# Reshaping a minibinder against a Brucella SET domain-containing protein

The target is a SET domain-containing protein from Brucella.

Target sequence: MTAAPIRYLLSTPSFARNDAEVDFKLRPAPRRRGDKSQWVDGDGIKVRLVSRAANLRGLKQGAEIYVGYGYEHWPLSERIDASILIRMRNFNELAFQNSRI

Starting minibinder: HKSPYEIAEESLAYLERLLEMSEEELREYLRENPDAVLDMFDAFISAYKIIAGDDPEDQARVAGLIALKQAYERAIEEVRRE

Backbone model:
Amino acid sequence: MTAAPIRYLLSTPSFARNDAEVDFKLRPAPRRRGDKSQWVDGDGIKVRLVSRAANLRGLKQGAEIYVGYGYEHWPLSERIDASILIRMRNFNELAFQNSRI
Amino acid sequence: HKSPYEIAEESLAYLERLLEMSEEELREYLRENPDAVLDMFDAFISAYKIIAGDDPEDQARVAGLIALKQAYERAIEEVRRE
Repeated sequence: MTAAPIRYLLSTPSFARNDAEVDFKLRPAPRRRGDKSQWVDGDGIKVRLVSRAANLRGLKQGAEIYVGYGYEHWPLSERIDASILIRMRNFNELAFQNSRI
Repeated sequence: HKSPYEIAEESLAYLERLLEMSEEELREYLRENPDAVLDMFDAFISAYKIIAGDDPEDQARVAGLIALKQAYERAIEEVRRE
């Protein structure tokens, strides 16, 4: 697949701008129809806000995650789900271990 | 002294700090602190079983924590062989 890579910022709408632009030094990006990416990082990779753990279920293996301060305001259950999804993916413990670490 | 919610919050904060580490940092941490990591998971799972009660969504979350602990056990064994 030649689709452009994407990264995710875990935060809330109210904290996302500060997390992205001040803490992680991401550049704002113009939004296009159908493109929900809100920033671009120093590698030129588009970054999308994720404010719920369920939105991580489609996470590409090896995708990098920015953990913003706003993430600390997620409910406990959402933080647990996100942590499991991200770490299990990084440990490459999925049933489809055809991808290398 | 601590409630199950306090234990779960502390355990989760610990897990989240592990998440922030690079692969190299995590390997060194697991080599130096394997018992602390596994003790955290045991406390987390025990506390979250109490929180979950009969709620199926929370019980599935407990199962997810158990699977994650097993993944960390394998990672710890791997770094011990280095």

All structures and binding effects described here were predicted by computation, and none was measured.

## The central contacts and their margins

The first variant was Glu20→Gln/Ile50→Lys. The binder's Glu20 only grazed the target's Val67, and Ile50 had no consistent contact with the target. The pair ranked far below the starting design, which remained the baseline. No reliable binding arrangement emerged. Replacing a hydrophobic residue with lysine may have disturbed the binder's own packing, but this variant could not separate the two substitutions.

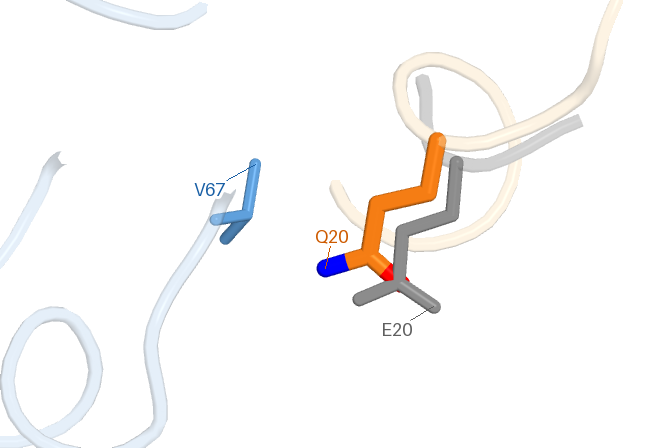
Glu20→Gln near the target's Val67, with the variant overlaid on the earlier pose; in the close-ups, the old side chain is gray, the new one orange and target residues blue. Throughout, dashed lines are the polar contacts of just the one model drawn; only those that persist from model to model count as bonds in the text.

Phe44→Tyr added a hydroxyl to a ring on the binder's third helix that rested against the target's Ile80. Predicted affinity was far lower, and the complex could not be modelled with confidence. The hydroxyl may have been too bulky or too polar for these greasy surroundings.

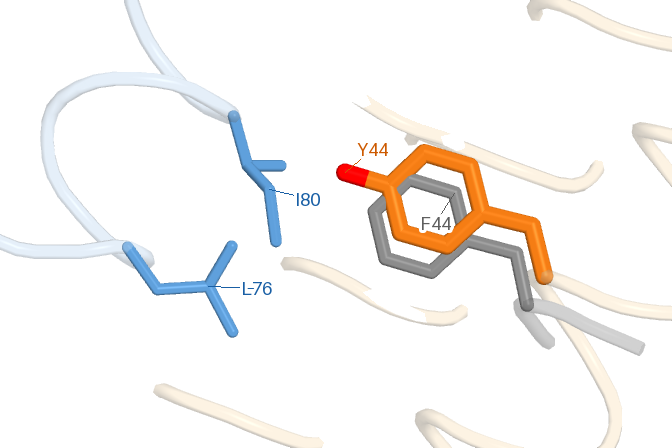
Phe44→Tyr with the target's Leu76 and Ile80.

Leu12→Asp changed a residue on the first helix that nestled among the target's Leu76, Arg79 and Ile80. It underperformed badly in silico, with no dependable placement on the target. Although aspartate can pair with arginine, the likely cost of putting a charge against leucine and isoleucine outweighed that opportunity.

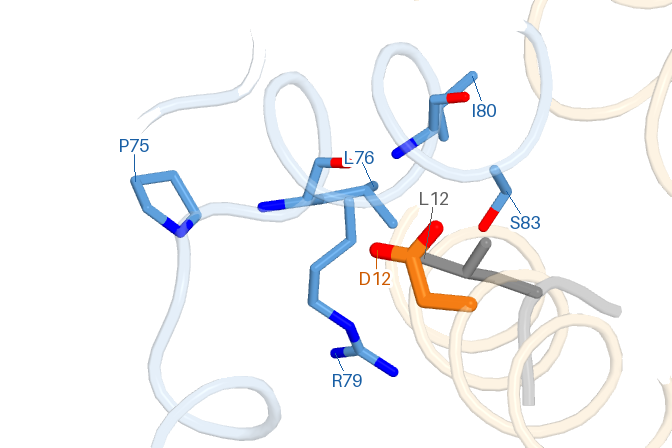
Leu12→Asp, overlaid on the earlier pose, with the target's Pro75, Leu76, Arg79, Ile80 and Ser83.

Leu15→Phe/Leu65→Gln replaced two binder leucines, the first touching the target's Ser83 and the second its Ile80 and Ile84. This variant scored far below the baseline, and its position on the target was uncertain. Crowding by the ring or a polar amide against the isoleucines could each have been responsible.

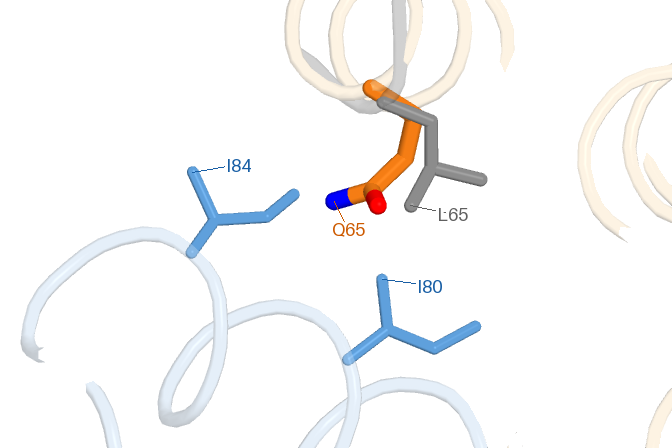
Leu65→Gln, overlaid on the earlier pose, with the target's Ile80 and Ile84.

Leu19→Tyr enlarged a side chain that lay against the target's Ile86. It ranked worse. The tyrosine kept that contact and also reached the target's Val67 and Arg87, so the contacts alone did not explain the decline.

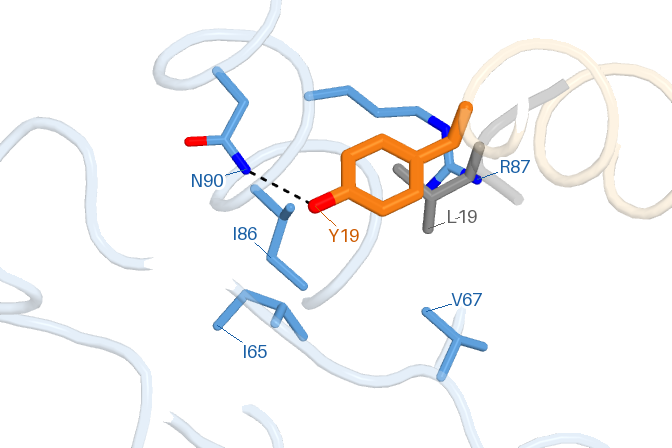
Leu19→Tyr with the target's Ile65, Val67, Ile86, Arg87 and Asn90.

Glu20→Gln/Phe44→Leu revisited the binder residues beside the target's Val67 and Ile80, respectively. It scored about level with the baseline and was not kept. Gln20 settled against Val67, while Leu44 no longer held a contact with the target. Unless the two effects cancelled, position 44 could do without its ring, suggesting that tyrosine's problem had been what it added. The tolerance of Gln20 also pointed to Ile50→Lys as the likelier cause of the first result.

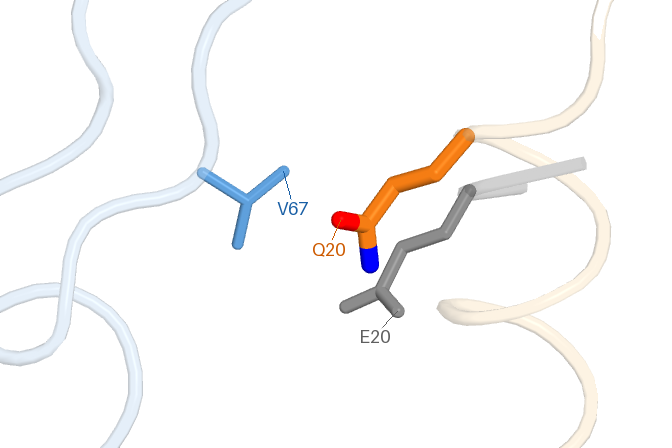
Glu20→Gln with the target's Val67.

In Glu23→Arg/Leu68→Phe, the original glutamate made no lasting target contact, whereas the leucine sat among the target's Ile84, Arg87 and Met88. Predicted affinity was lower. Arg23 formed a hydrogen bond to the backbone of the target's Asn98, and Phe68 exchanged Met88 for Ser83. The binder's Leu15, Leu65 and Tyr72 lost their packing against the target's Ser83, Ile84 and Arg87, respectively. The larger ring may have displaced its neighbours, though it was not tested alone.

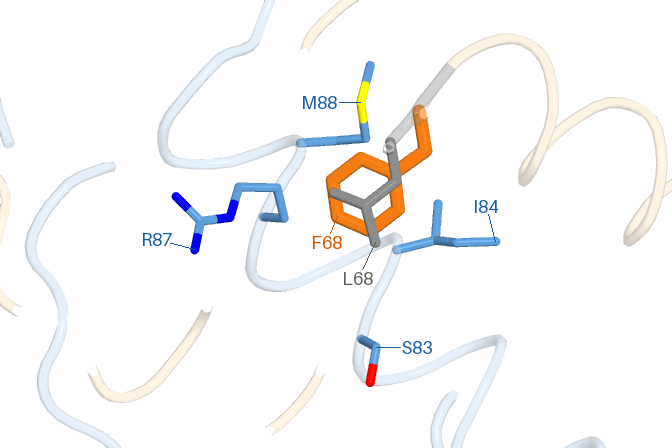
Leu68→Phe with the target's Ser83, Ile84, Arg87 and Met88.

## The amino-terminal end of the binder

Glu9→Met replaced a residue that formed a salt bridge with the target's Arg79. The ranking was essentially unchanged, so the starting design stayed as the baseline. Met9 and the binder's Tyr5 both leaned on the target's Leu76, and the binder's Arg61 gained a hydrogen bond to the backbone of the target's Ser77. The binder's Leu26 lost touch with the target's Phe91. The new contacts plausibly balanced the lost ones.

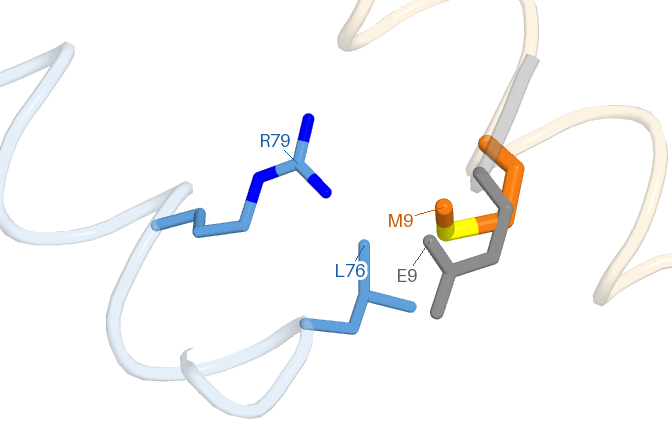
Glu9→Met with the target's Leu76 and Arg79.

His1→Ser changed the binder's first residue, which had no regular contact with the target. It outperformed the starting design in silico and became the baseline. Serine made no such contact either, leaving the gain unexplained by the interface.

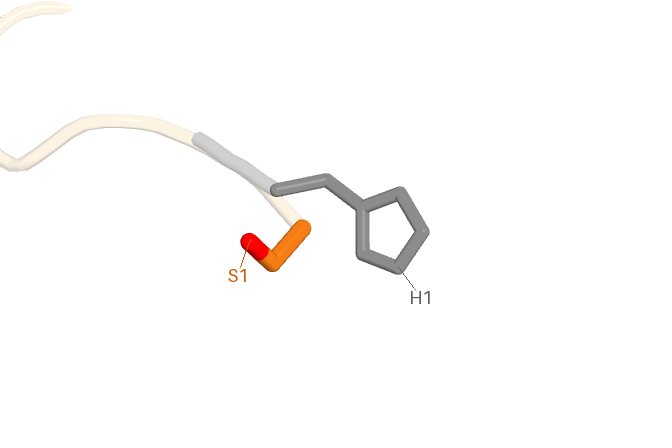
His1→Ser, with no target residue close enough to be drawn.

## The fourth helix and the surface around the target's Arg87

Next came Glu20→Arg/Ala71→Leu. In the new baseline, the binder's Glu20 did not steadily engage the target, and its Ala71 touched the target's Phe91. The variant ranked higher and became the baseline, carrying Ser1 with it.

The binder shifted on the target. Arg20 lay against the target's Glu93 and Phe96 and formed a salt bridge with Glu93, while Leu71 met the target's Arg87 and Met88. The binder's Glu16 gave up its hydrogen bond and packing with the target's Tyr71, and the binder's Leu18 lost its backbone hydrogen bond to the target's Arg87. A complementary charge and a larger hydrophobic side chain probably repaid those losses, but their individual shares were unclear.

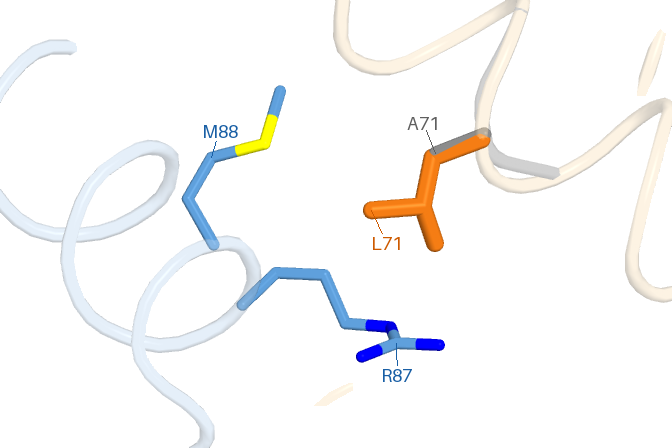
Ala71→Leu with the target's Arg87 and Met88, the old binder overlaid on the new pose.

Arg61→Leu/Leu65→Ile altered two residues on the fourth helix. Arg61 lay along the target's Ser77, Ile80 and Asp81, forming a salt bridge with Asp81, and Leu65 now touched only Ile80. The pair scored on a par with the baseline and was not adopted. Both replacements preserved the packing partners, and the binder's Glu9 picked up the target's Leu76. The salt bridge disappeared, suggesting that covering this surface mattered more than pairing charges there.

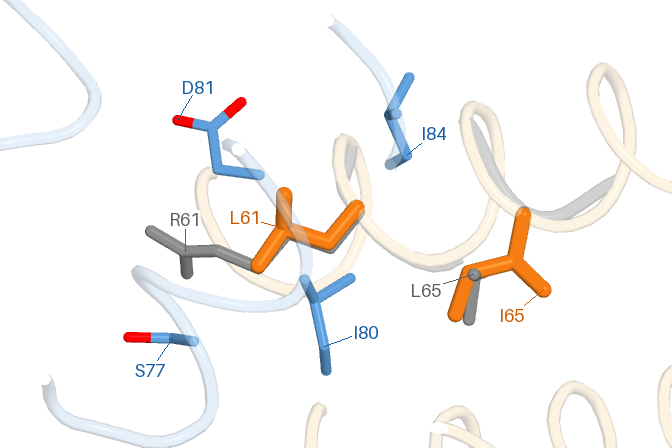
Arg61→Leu and Leu65→Ile with the target's Ser77, Ile80, Asp81 and Ile84.

Glu16→Ile/Tyr72→Phe removed polar groups from two binder residues: Glu16 formed a salt bridge with the target's Arg79, and Tyr72 rested on its Arg87. Predicted affinity fell far below the baseline. The pose moved, with Ile16 meeting the target's Tyr71 and Phe72 only brushing Arg87. The binder's Leu65 regained the target's Ile84, but Leu12 lost the target's Leu76 and Ile80, and Arg20 lost its salt bridge. One or both of the original residues may have helped keep the binder aligned.

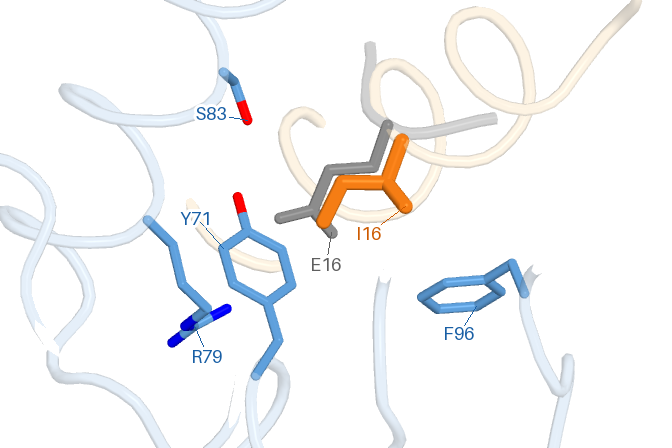
Glu16→Ile with the target's Tyr71, Arg79, Ser83 and Phe96.

Glu28→Ala/Leu71→Ala paired a change at a binder residue with no stable target contact and a reversal of the leucine touching the target's Arg87 and Met88. It ranked lower. Ala28 stayed out of contact, and Ala71 returned to the target's Phe91. As the pose shifted, the earlier hydrogen bonds from the binder's Glu16 and Leu18 reappeared, and Arg20 lost its bridge to the target's Glu93. Leu71 therefore seemed to support the orientation that let this bridge form, although an effect of Ala28 could not be excluded.

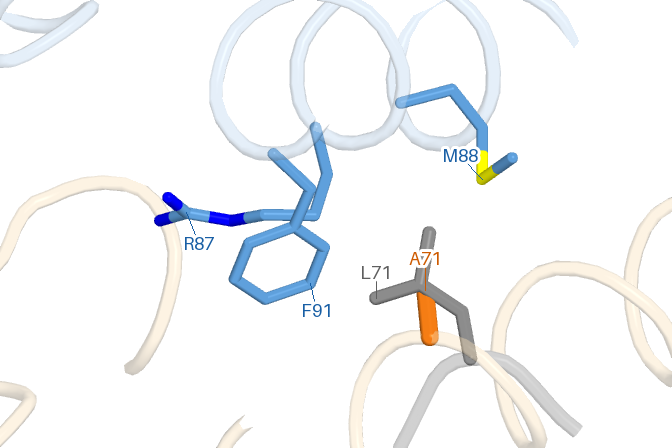
Leu71→Ala with the target's Arg87, Met88 and Phe91.

## The first helix and the rim of the interface

Leu12→Lys/Arg20→Val replaced the binder's contact with the target's Leu76, Arg79 and Ile80, along with its contact with Glu93 and Phe96. The variant ranked far worse and yielded no trustworthy model of the complex. Lysine, like aspartate before it, brought charge to a largely hydrophobic site, while valine could not form a salt bridge. Either might have accounted for the drop.

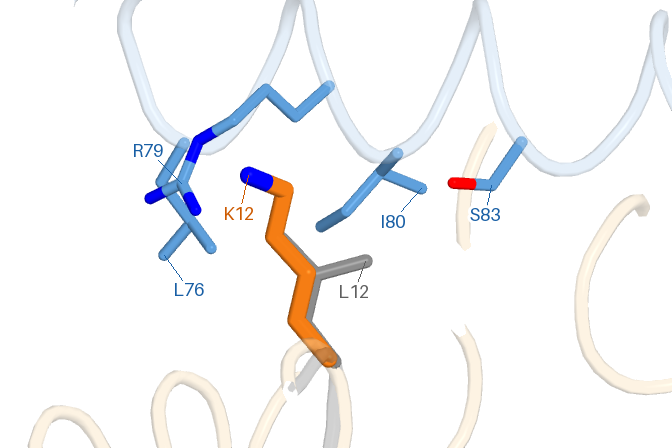
Leu12→Lys, overlaid on the earlier pose, with the target's Leu76, Arg79, Ile80 and Ser83.

Glu16→Tyr/Ala67→Ile changed the binder's salt-bridge partner for the target's Arg79 and an alanine that skimmed the target's Met88. It scored below the baseline. In a shifted pose, Tyr16 reached the target's Val67, Tyr71 and Glu72, while Ile67 found no lasting partner. The binder's Ala8, Leu18 and Leu26 gained contacts, but Leu19 lost the target's Ser83, Leu68 lost its Met88, and the Arg20 salt bridge broke. The new contacts apparently came at the expense of more useful ones.

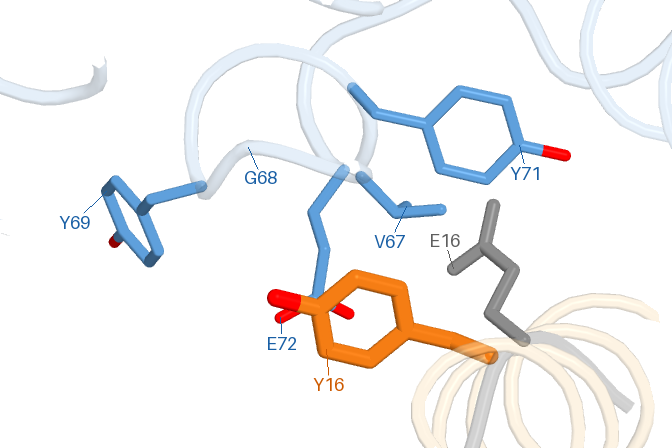
Glu16→Tyr with the target's Val67, Gly68, Tyr69, Tyr71 and Glu72, the old binder overlaid on the new pose.

Arg20→Gln changed only the binder residue that engaged the target's Glu93 and Phe96. It underperformed by a wide margin in silico. Gln20 merely grazed the target's Val67, and renewed contacts from the binder's Glu16 to the target's Tyr71 and from Leu65 to Ile84 did not compensate. This isolated the importance of Arg20 in this baseline, probably through its reach and positive charge. Glutamine had seemed harmless earlier, when it replaced a glutamate that did little at the interface.

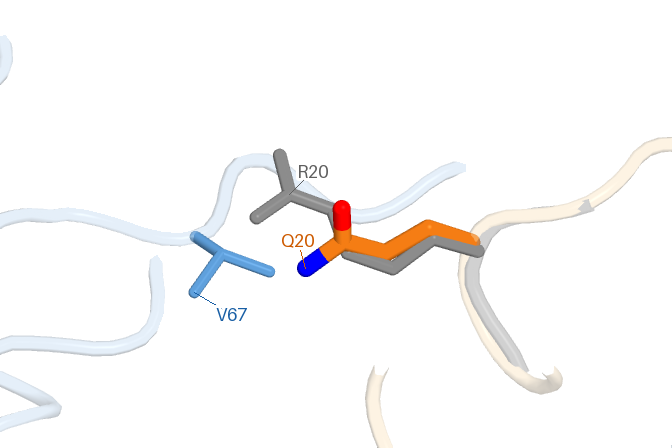
Arg20→Gln with the target's Val67, the old binder overlaid on the new pose.

Met21→Tyr/Ala67→Trp placed aromatic rings at a binder loop position without steady target contact and at the alanine just within reach of the target's Met88. Predicted affinity was much lower. Tyr21 did not engage the target. Trp67 pressed against Met88, but the binder's Leu68 lost that partner and Arg20 lost its salt bridge, while the old Glu16 and Leu18 hydrogen bonds returned. Tryptophan may have crowded out a better fit, though Tyr21 could also have affected the binder's shape.

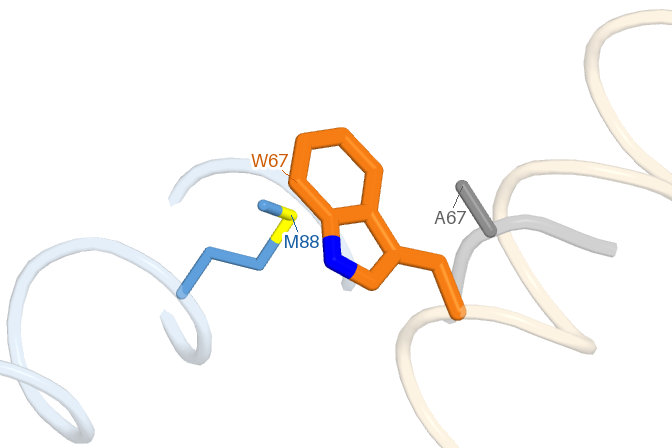
Ala67→Trp with the target's Met88.

## What this target wants from a binder

The best design carried His1→Ser/Glu20→Arg/Ala71→Leu. It ranked far above the starting design, and its interface was predicted with confidence.

Final sequence: SKSPYEIAEESLAYLERLLRMSEEELREYLRENPDAVLDMFDAFISAYKIIAGDDPEDQARVAGLIALKQLYERAIEEVRRE

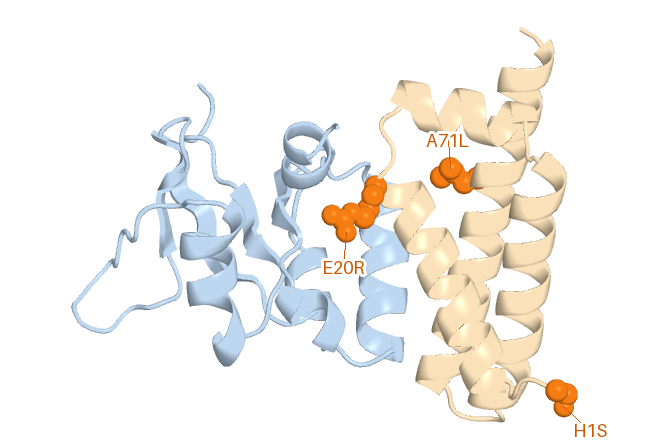
The final complex, with the target in pale blue, the binder in pale orange and side chains that differ from the start as orange spheres.

The predictions favor hydrophobic coverage of the target's helical surface from Leu76 to Met88. The binder's Leu12, Phe44, Tyr48 and Leu65 gathered around the target's Ile80, while Leu19, Leu68, Leu71 and Tyr72 surrounded its Arg87. Leucine suited binder positions 12, 19, 68 and 71, and leucine or isoleucine appeared acceptable at 65. Position 44 accepted phenylalanine or, in a paired change, leucine.

Around this core, they favor arginine at binder position 20, facing the target's Glu93 and Phe96, with Leu71 probably helping to position it. Keeping Glu16 opposite the target's Arg79 and Tyr72 against its Arg87 is the safer choice, although neither was replaced alone. The salt bridges from binder positions 9 and 61 appeared exchangeable for hydrophobic contacts. Ser1 was favored for reasons the interface did not reveal.

The predictions argue against charge at binder position 12 and tyrosine at 19 or 44. With less certainty, because these came in pairs, they also disfavor lysine at 50, glutamine at 65 and larger side chains at 15, 67 or 68. Extra contacts were a poor guide to predicted affinity: once the bridge from the binder's Arg20 to the target's Glu93 had formed, every variant that lost it ranked lower.